User: The target is a peptidase M10 metallopeptidase domain-containing protein from the Terrabacteria group. What chemical problem does this site pose for a nanobody?

Target sequence: MKRLLRTLAAGAALSAVAAAPAAASHSWNNYHWARTANPFTLQVGDNVLGDWDTHLRTANGDWSASAVMDTPTVPGTSNRRCSMTAGTAQVCNAKYGNNGWLGLASINLSGSHIMQASAKMNDTYFAGATYNNPNEKLHVMCQEIGHTFGLGHTSEDGSSQNTCMDYFSNTGTAATSTTSTHPNQHDYDQLAAIYSHTDSMSTLASSPATSAGMAGRSDARAYRTQRTDRGNHSEIMEHFSDGTTRITDVLWADGPRPTVDRG

Starting nanobody: DVQLVESGGGLVQAGGSLRLSCAASGFTENVRLLYWGRQAPGKGREWVSGIGVRGGSTAYASSVKGRFTISRDNAKNTLYLQMNNLKPEDTALYYCARTFRVEGGTKFYWGQGTQVTVSS

Reply: The site mixes acidic side chains and exposed backbone with small nonpolar patches, so a binder must cover those patches while compensating polar groups for the water they lose. All structures and binding outcomes here are computed predictions, not assay results. Numbering is sequential along each chain, with no antibody scheme, and mutations are always in the binder.

User: Is the G55S variant predicted to be the better binder here?

Reply: Yes, predicted far better, and it becomes the baseline. Glycine at this CDR2 position has no steady contact, whereas serine hydrogen-bonds to the backbone of target A65 and rests against A65 and Y188. Binder R54 also gains a hydrogen bond to the backbone of target G61 and packing against D62, suggesting that serine steadies the loop.

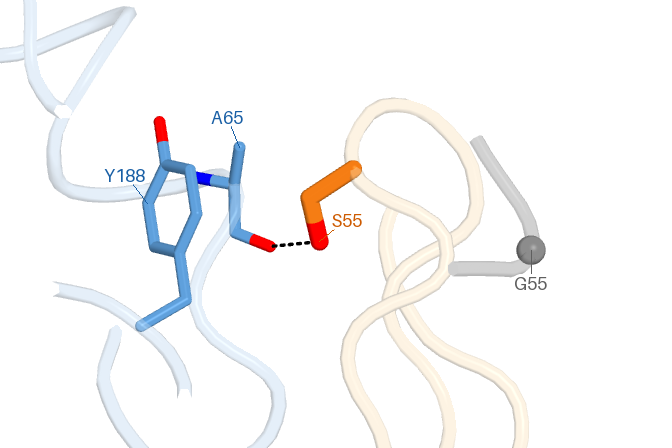
G55S near target A65 and Y188, with the old binder laid onto the new pose, the old side chain gray, the new one orange and target residues blue. In every panel, a dashed line is a polar contact in that particular model; a bond that most other predictions lack is treated as absent in the text.

User: If we introduce L33T, should we expect the binder to improve?

Reply: No, expect a decline. This CDR1 leucine spans target P39 and A67, while the shorter threonine reaches only A67, probably giving up useful nonpolar contact.

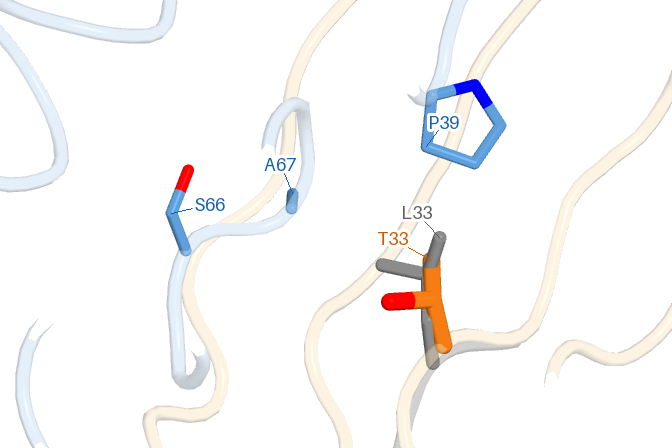
L33T beside target P39, S66 and A67.

User: Is S57E expected to bind the target worse?

Reply: Yes, far worse in the prediction. The CDR2 serine lies against target Y188, but with glutamate the binder cannot be placed reliably. A longer, negative side chain may be unwelcome near target D189.

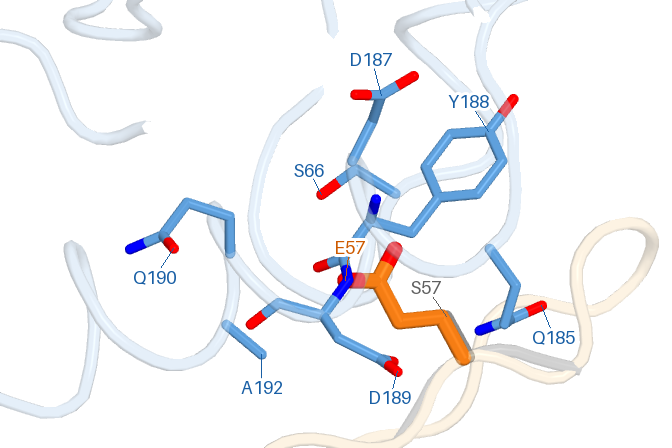
S57E laid onto the earlier pose, near target Q185, Y188 and D189.

User: Is R54Y/F108H predicted to be the better binder?

Reply: No, predicted worse. In CDR2, tyrosine only grazes target A65, losing arginine's salt bridge to D62 and hydrogen bond to the G61 backbone. In CDR3, histidine meets target P39 as phenylalanine does. The contacts point to the lost arginine, though the mutations are not separated.

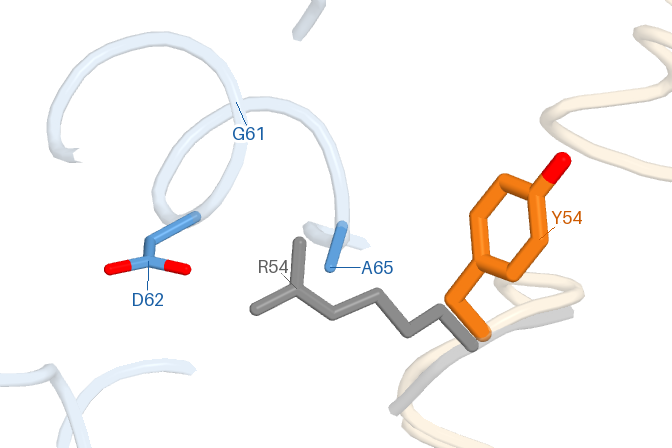
R54Y beside target G61, D62 and A65.

User: Should we expect an improvement from T106V?

Reply: No, expect a large decline. This CDR3 threonine hydrogen-bonds to target D70. Valine is similar in size but merely touches it, plausibly leaving the carboxylate short of a polar partner. Binder R54 also loses its packing against target D62 and A65.

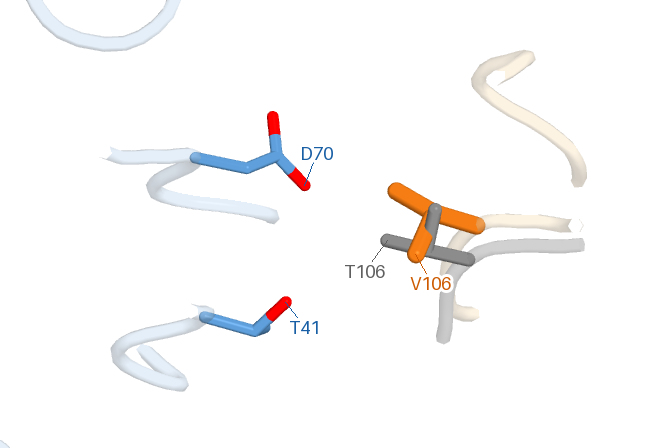
T106V beside target T41 and D70.

User: Is R32T/L33M predicted to bind worse?

Reply: Yes, far worse. In CDR1, arginine forms a salt bridge with target D70 and hydrogen-bonds to the S64 backbone, while threonine only leans on S64. Methionine adds contact with target V68 and M69, but the backbone bond between binder S62 and target S196 disappears. The extra packing apparently cannot repay the polar losses.

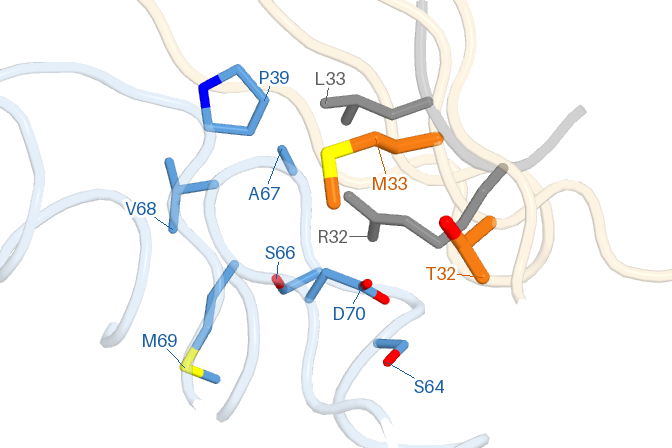
R32T/L33M among target P39, S64, V68, M69 and D70.

User: Does the conservative R101K give a better predicted binder?

Reply: No, a worse one. This CDR3 arginine pairs with target D70, hydrogen-bonds to S64 and lies against P72. Lysine holds no steady contact, so charge alone seems insufficient without arginine's reach and broad guanidinium group.

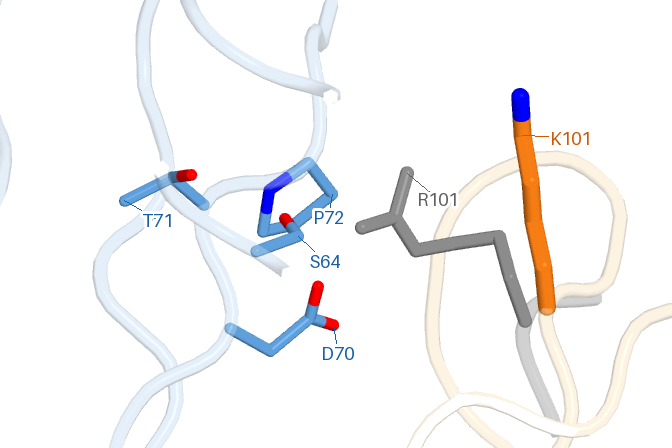
R101K near target S64, D70 and P72.

User: If we introduce S57T, should the binder improve?

Reply: No, expect a decline. Threonine keeps serine's contact with target Y188, adds one with A67 and hydrogen-bonds to Q185. These gains do not explain the result.

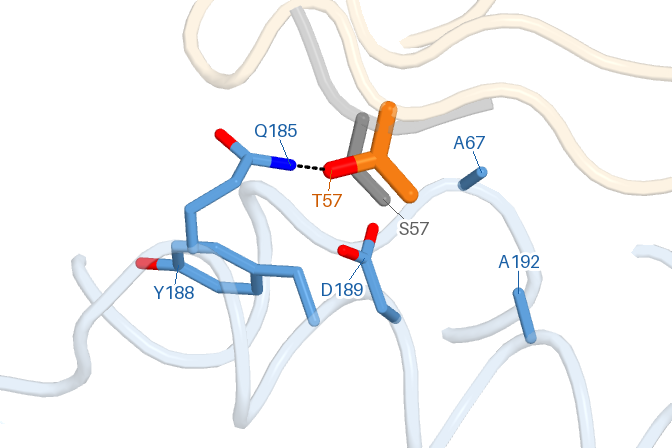
S57T near target A67, Q185 and Y188.

User: Is R54I expected to weaken binding?

Reply: Yes, it is predicted to bind far worse, with no dependable pose. Isoleucine cannot reproduce arginine's salt bridge to target D62 or its hydrogen bond to G61, a likely reason.

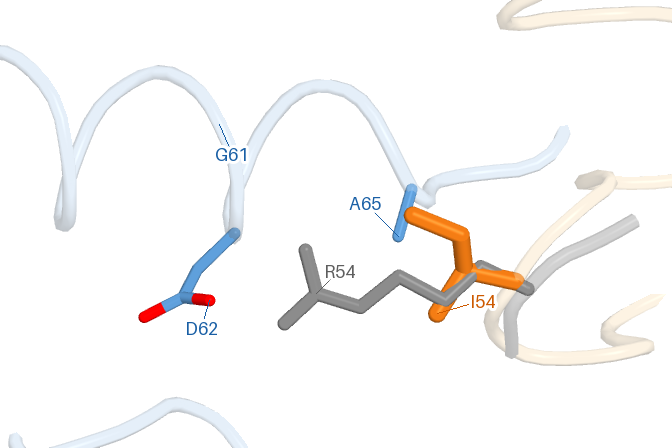
R54I beside target G61, D62 and A65.

User: Is I51Y/A59V predicted to beat the baseline?

Reply: No, predicted far worse. In the baseline's CDR2, I51 just brushes target A67, and A59 sits against target A192. Both replacements add bulk, so crowding is possible, but the variant's placement is uncertain and neither can be blamed alone.

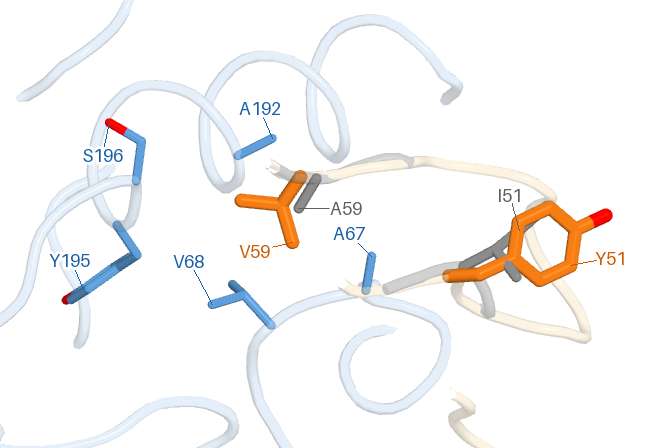
I51Y/A59V near target A67, V68 and A192.

User: Should we expect R54K to improve the binder?

Reply: No, expect a decline. Lysine preserves the salt bridge to target D62 and contact with A65, but loses the G61 backbone bond and the packing against D62. Arginine again appears to offer more than charge.

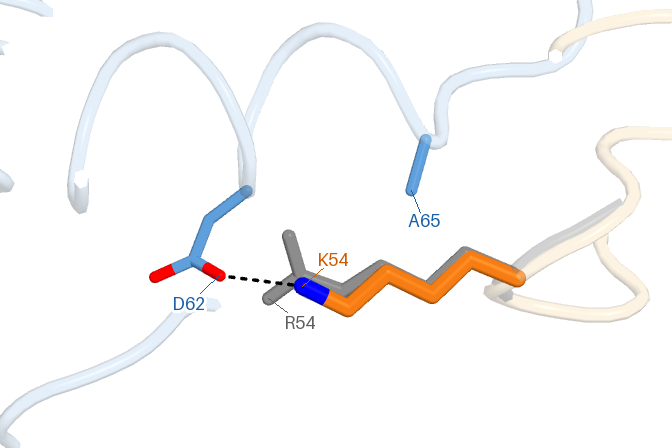
R54K near target D62 and A65, with the old binder laid onto the new pose.

User: Is R54L/S55G predicted to bind worse?

Reply: Yes, far worse, and no trustworthy pose emerges. The pair removes the side chains that bond to target G61, D62 and A65, presumably loosening CDR2's hold on that helix.

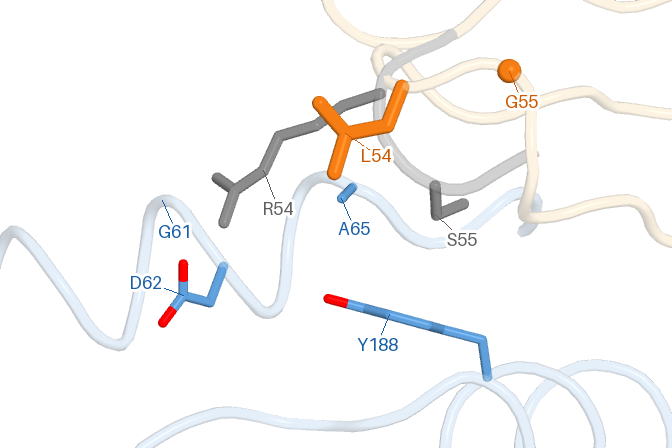
R54L/S55G near target G61, D62, A65 and Y188.

User: Is S57Y/T58D predicted to be the better binder?

Reply: No, predicted far worse. Binder S57 contacts target Y188, while its neighbor T58 only skims target A67 and A192. Added bulk or negative charge could be responsible, but the variant's position is too uncertain to tell.

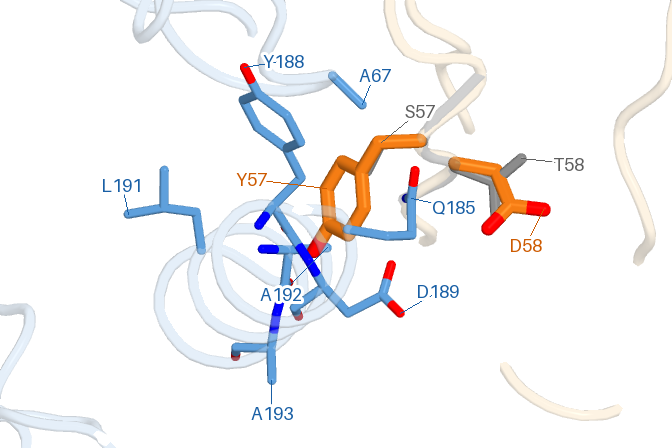
S57Y/T58D laid onto the earlier pose, near target A67, Y188, D189 and A192.

User: With L33I/R54I, should we expect improvement?

Reply: No, expect a decline. Binder I33 retains target P39 and A67 and adds V68, whereas binder I54 keeps only target A65. Framework W47 gains contact with target S196, but binder S62 loses its backbone bond there, and binder R32 loses its salt bridge to target D70. Polar losses seem to outweigh the new packing.

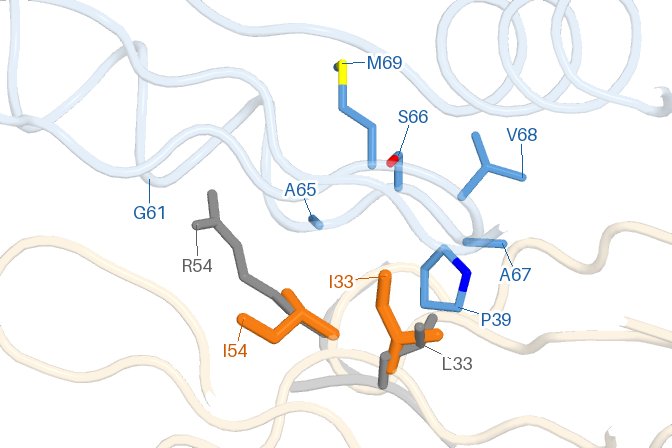
L33I/R54I among target P39, A65, A67 and V68.

User: Is L33T/F108H expected to bind worse?

Reply: No, it is predicted to bind better, and both mutations join G55S in the baseline. Threonine keeps target A67 and lets go of P39, while histidine maintains phenylalanine's contact with P39. Since L33T alone is unfavorable, F108H evidently helps alongside it. The contacts do not show why, and F108H is never tried alone.

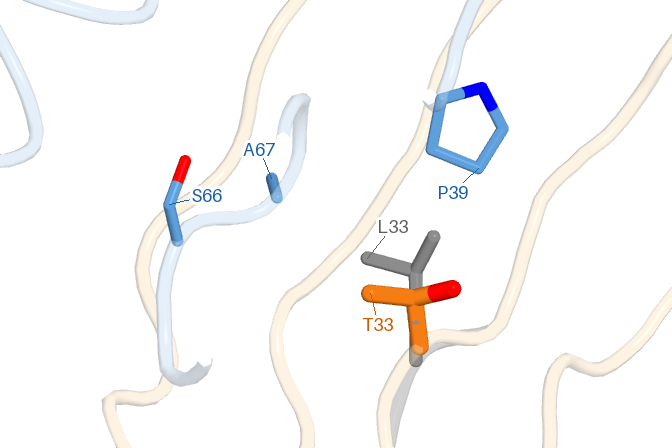
L33T near target P39, S66 and A67.

User: Is G52V/R54K predicted to be better than this baseline?

Reply: No, predicted far worse. The CDR2 glycine lightly touches target A65, S66 and A67. Valine presses against A67, lysine holds none of arginine's contacts, and the binder shifts. New contacts form, including hydrogen bonds to the backbone of target M69 and N38, but binder S55 loses its bond to target A65, and binder R32 and T33 lose packing. Valine may need more room than the interface allows, though its effect is not isolated.

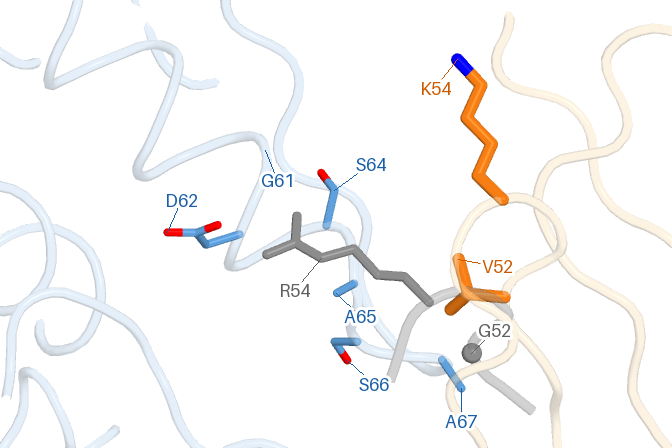
G52V/R54K near target D62, A65, S66 and A67.

User: If we introduce T106D, should we expect the binder to improve?

Reply: Yes, improvement is expected, and the mutation is kept. Threonine hydrogen-bonds to target T41 and D70 in this baseline. Aspartate lies against D70 with a backbone hydrogen bond, although this brings two negative charges close together. Binder R32 gains hydrogen bonds to the backbone of target S66 and M69, which may offset the repulsion.

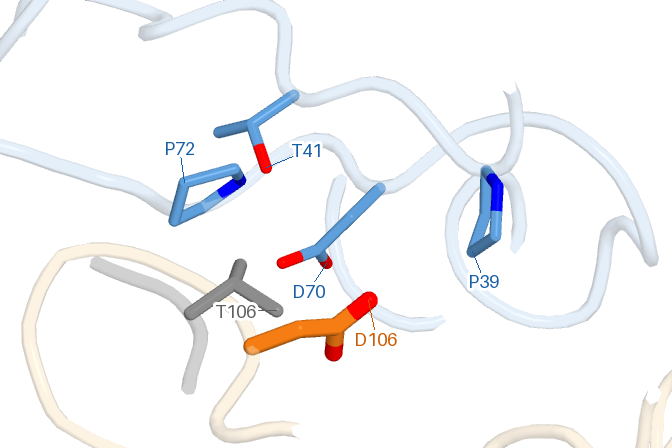
T106D near target T41, D70 and P72.

User: Which design comes out best overall?

Reply: L33T/G55S/T106D/F108H, which is predicted to bind far better than the start and has a confidently modelled interface.

Final nanobody: DVQLVESGGGLVQAGGSLRLSCAASGFTENVRTLYWGRQAPGKGREWVSGIGVRSGSTAYASSVKGRFTISRDNAKNTLYLQMNNLKPEDTALYYCARTFRVEGGDKHYWGQGTQVTVSS

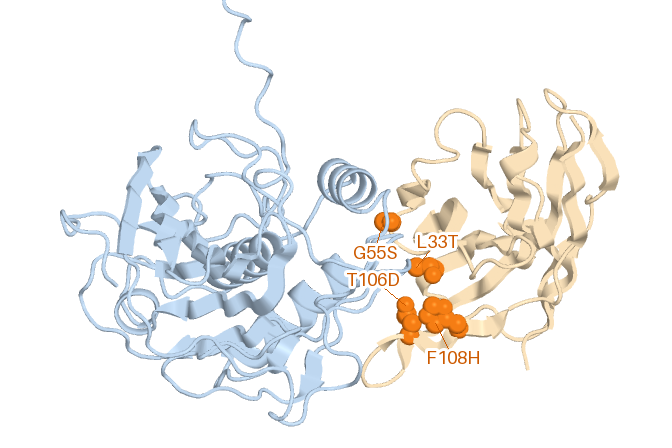
The whole final complex, with the target pale blue, the binder pale orange and side chains that differ from the start as orange spheres.

User: What does this target want from a binder?

Reply: The predictions favor arginines that combine salt bridges with hydrogen bonds: binder R54 facing target D62, and binder R32 and R101 facing target D70. They also favor small CDR2 residues, especially S55 for the backbone of target A65 and S57 against target Y188. Support for keeping binder R32, G52 and A59 comes only from paired mutations.

Binder Y35 and H108 cover target P39, and binder W47 covers target N38 and V68. Binder T33 is favored only together with H108. At binder position 106, a polar side chain is preferred, with aspartate ahead of threonine and valine faring badly.

The predictions argue against lysine in place of binder R54 or R101, against enlarging binder S57, and against trading salt bridges and hydrogen bonds for extra nonpolar contact.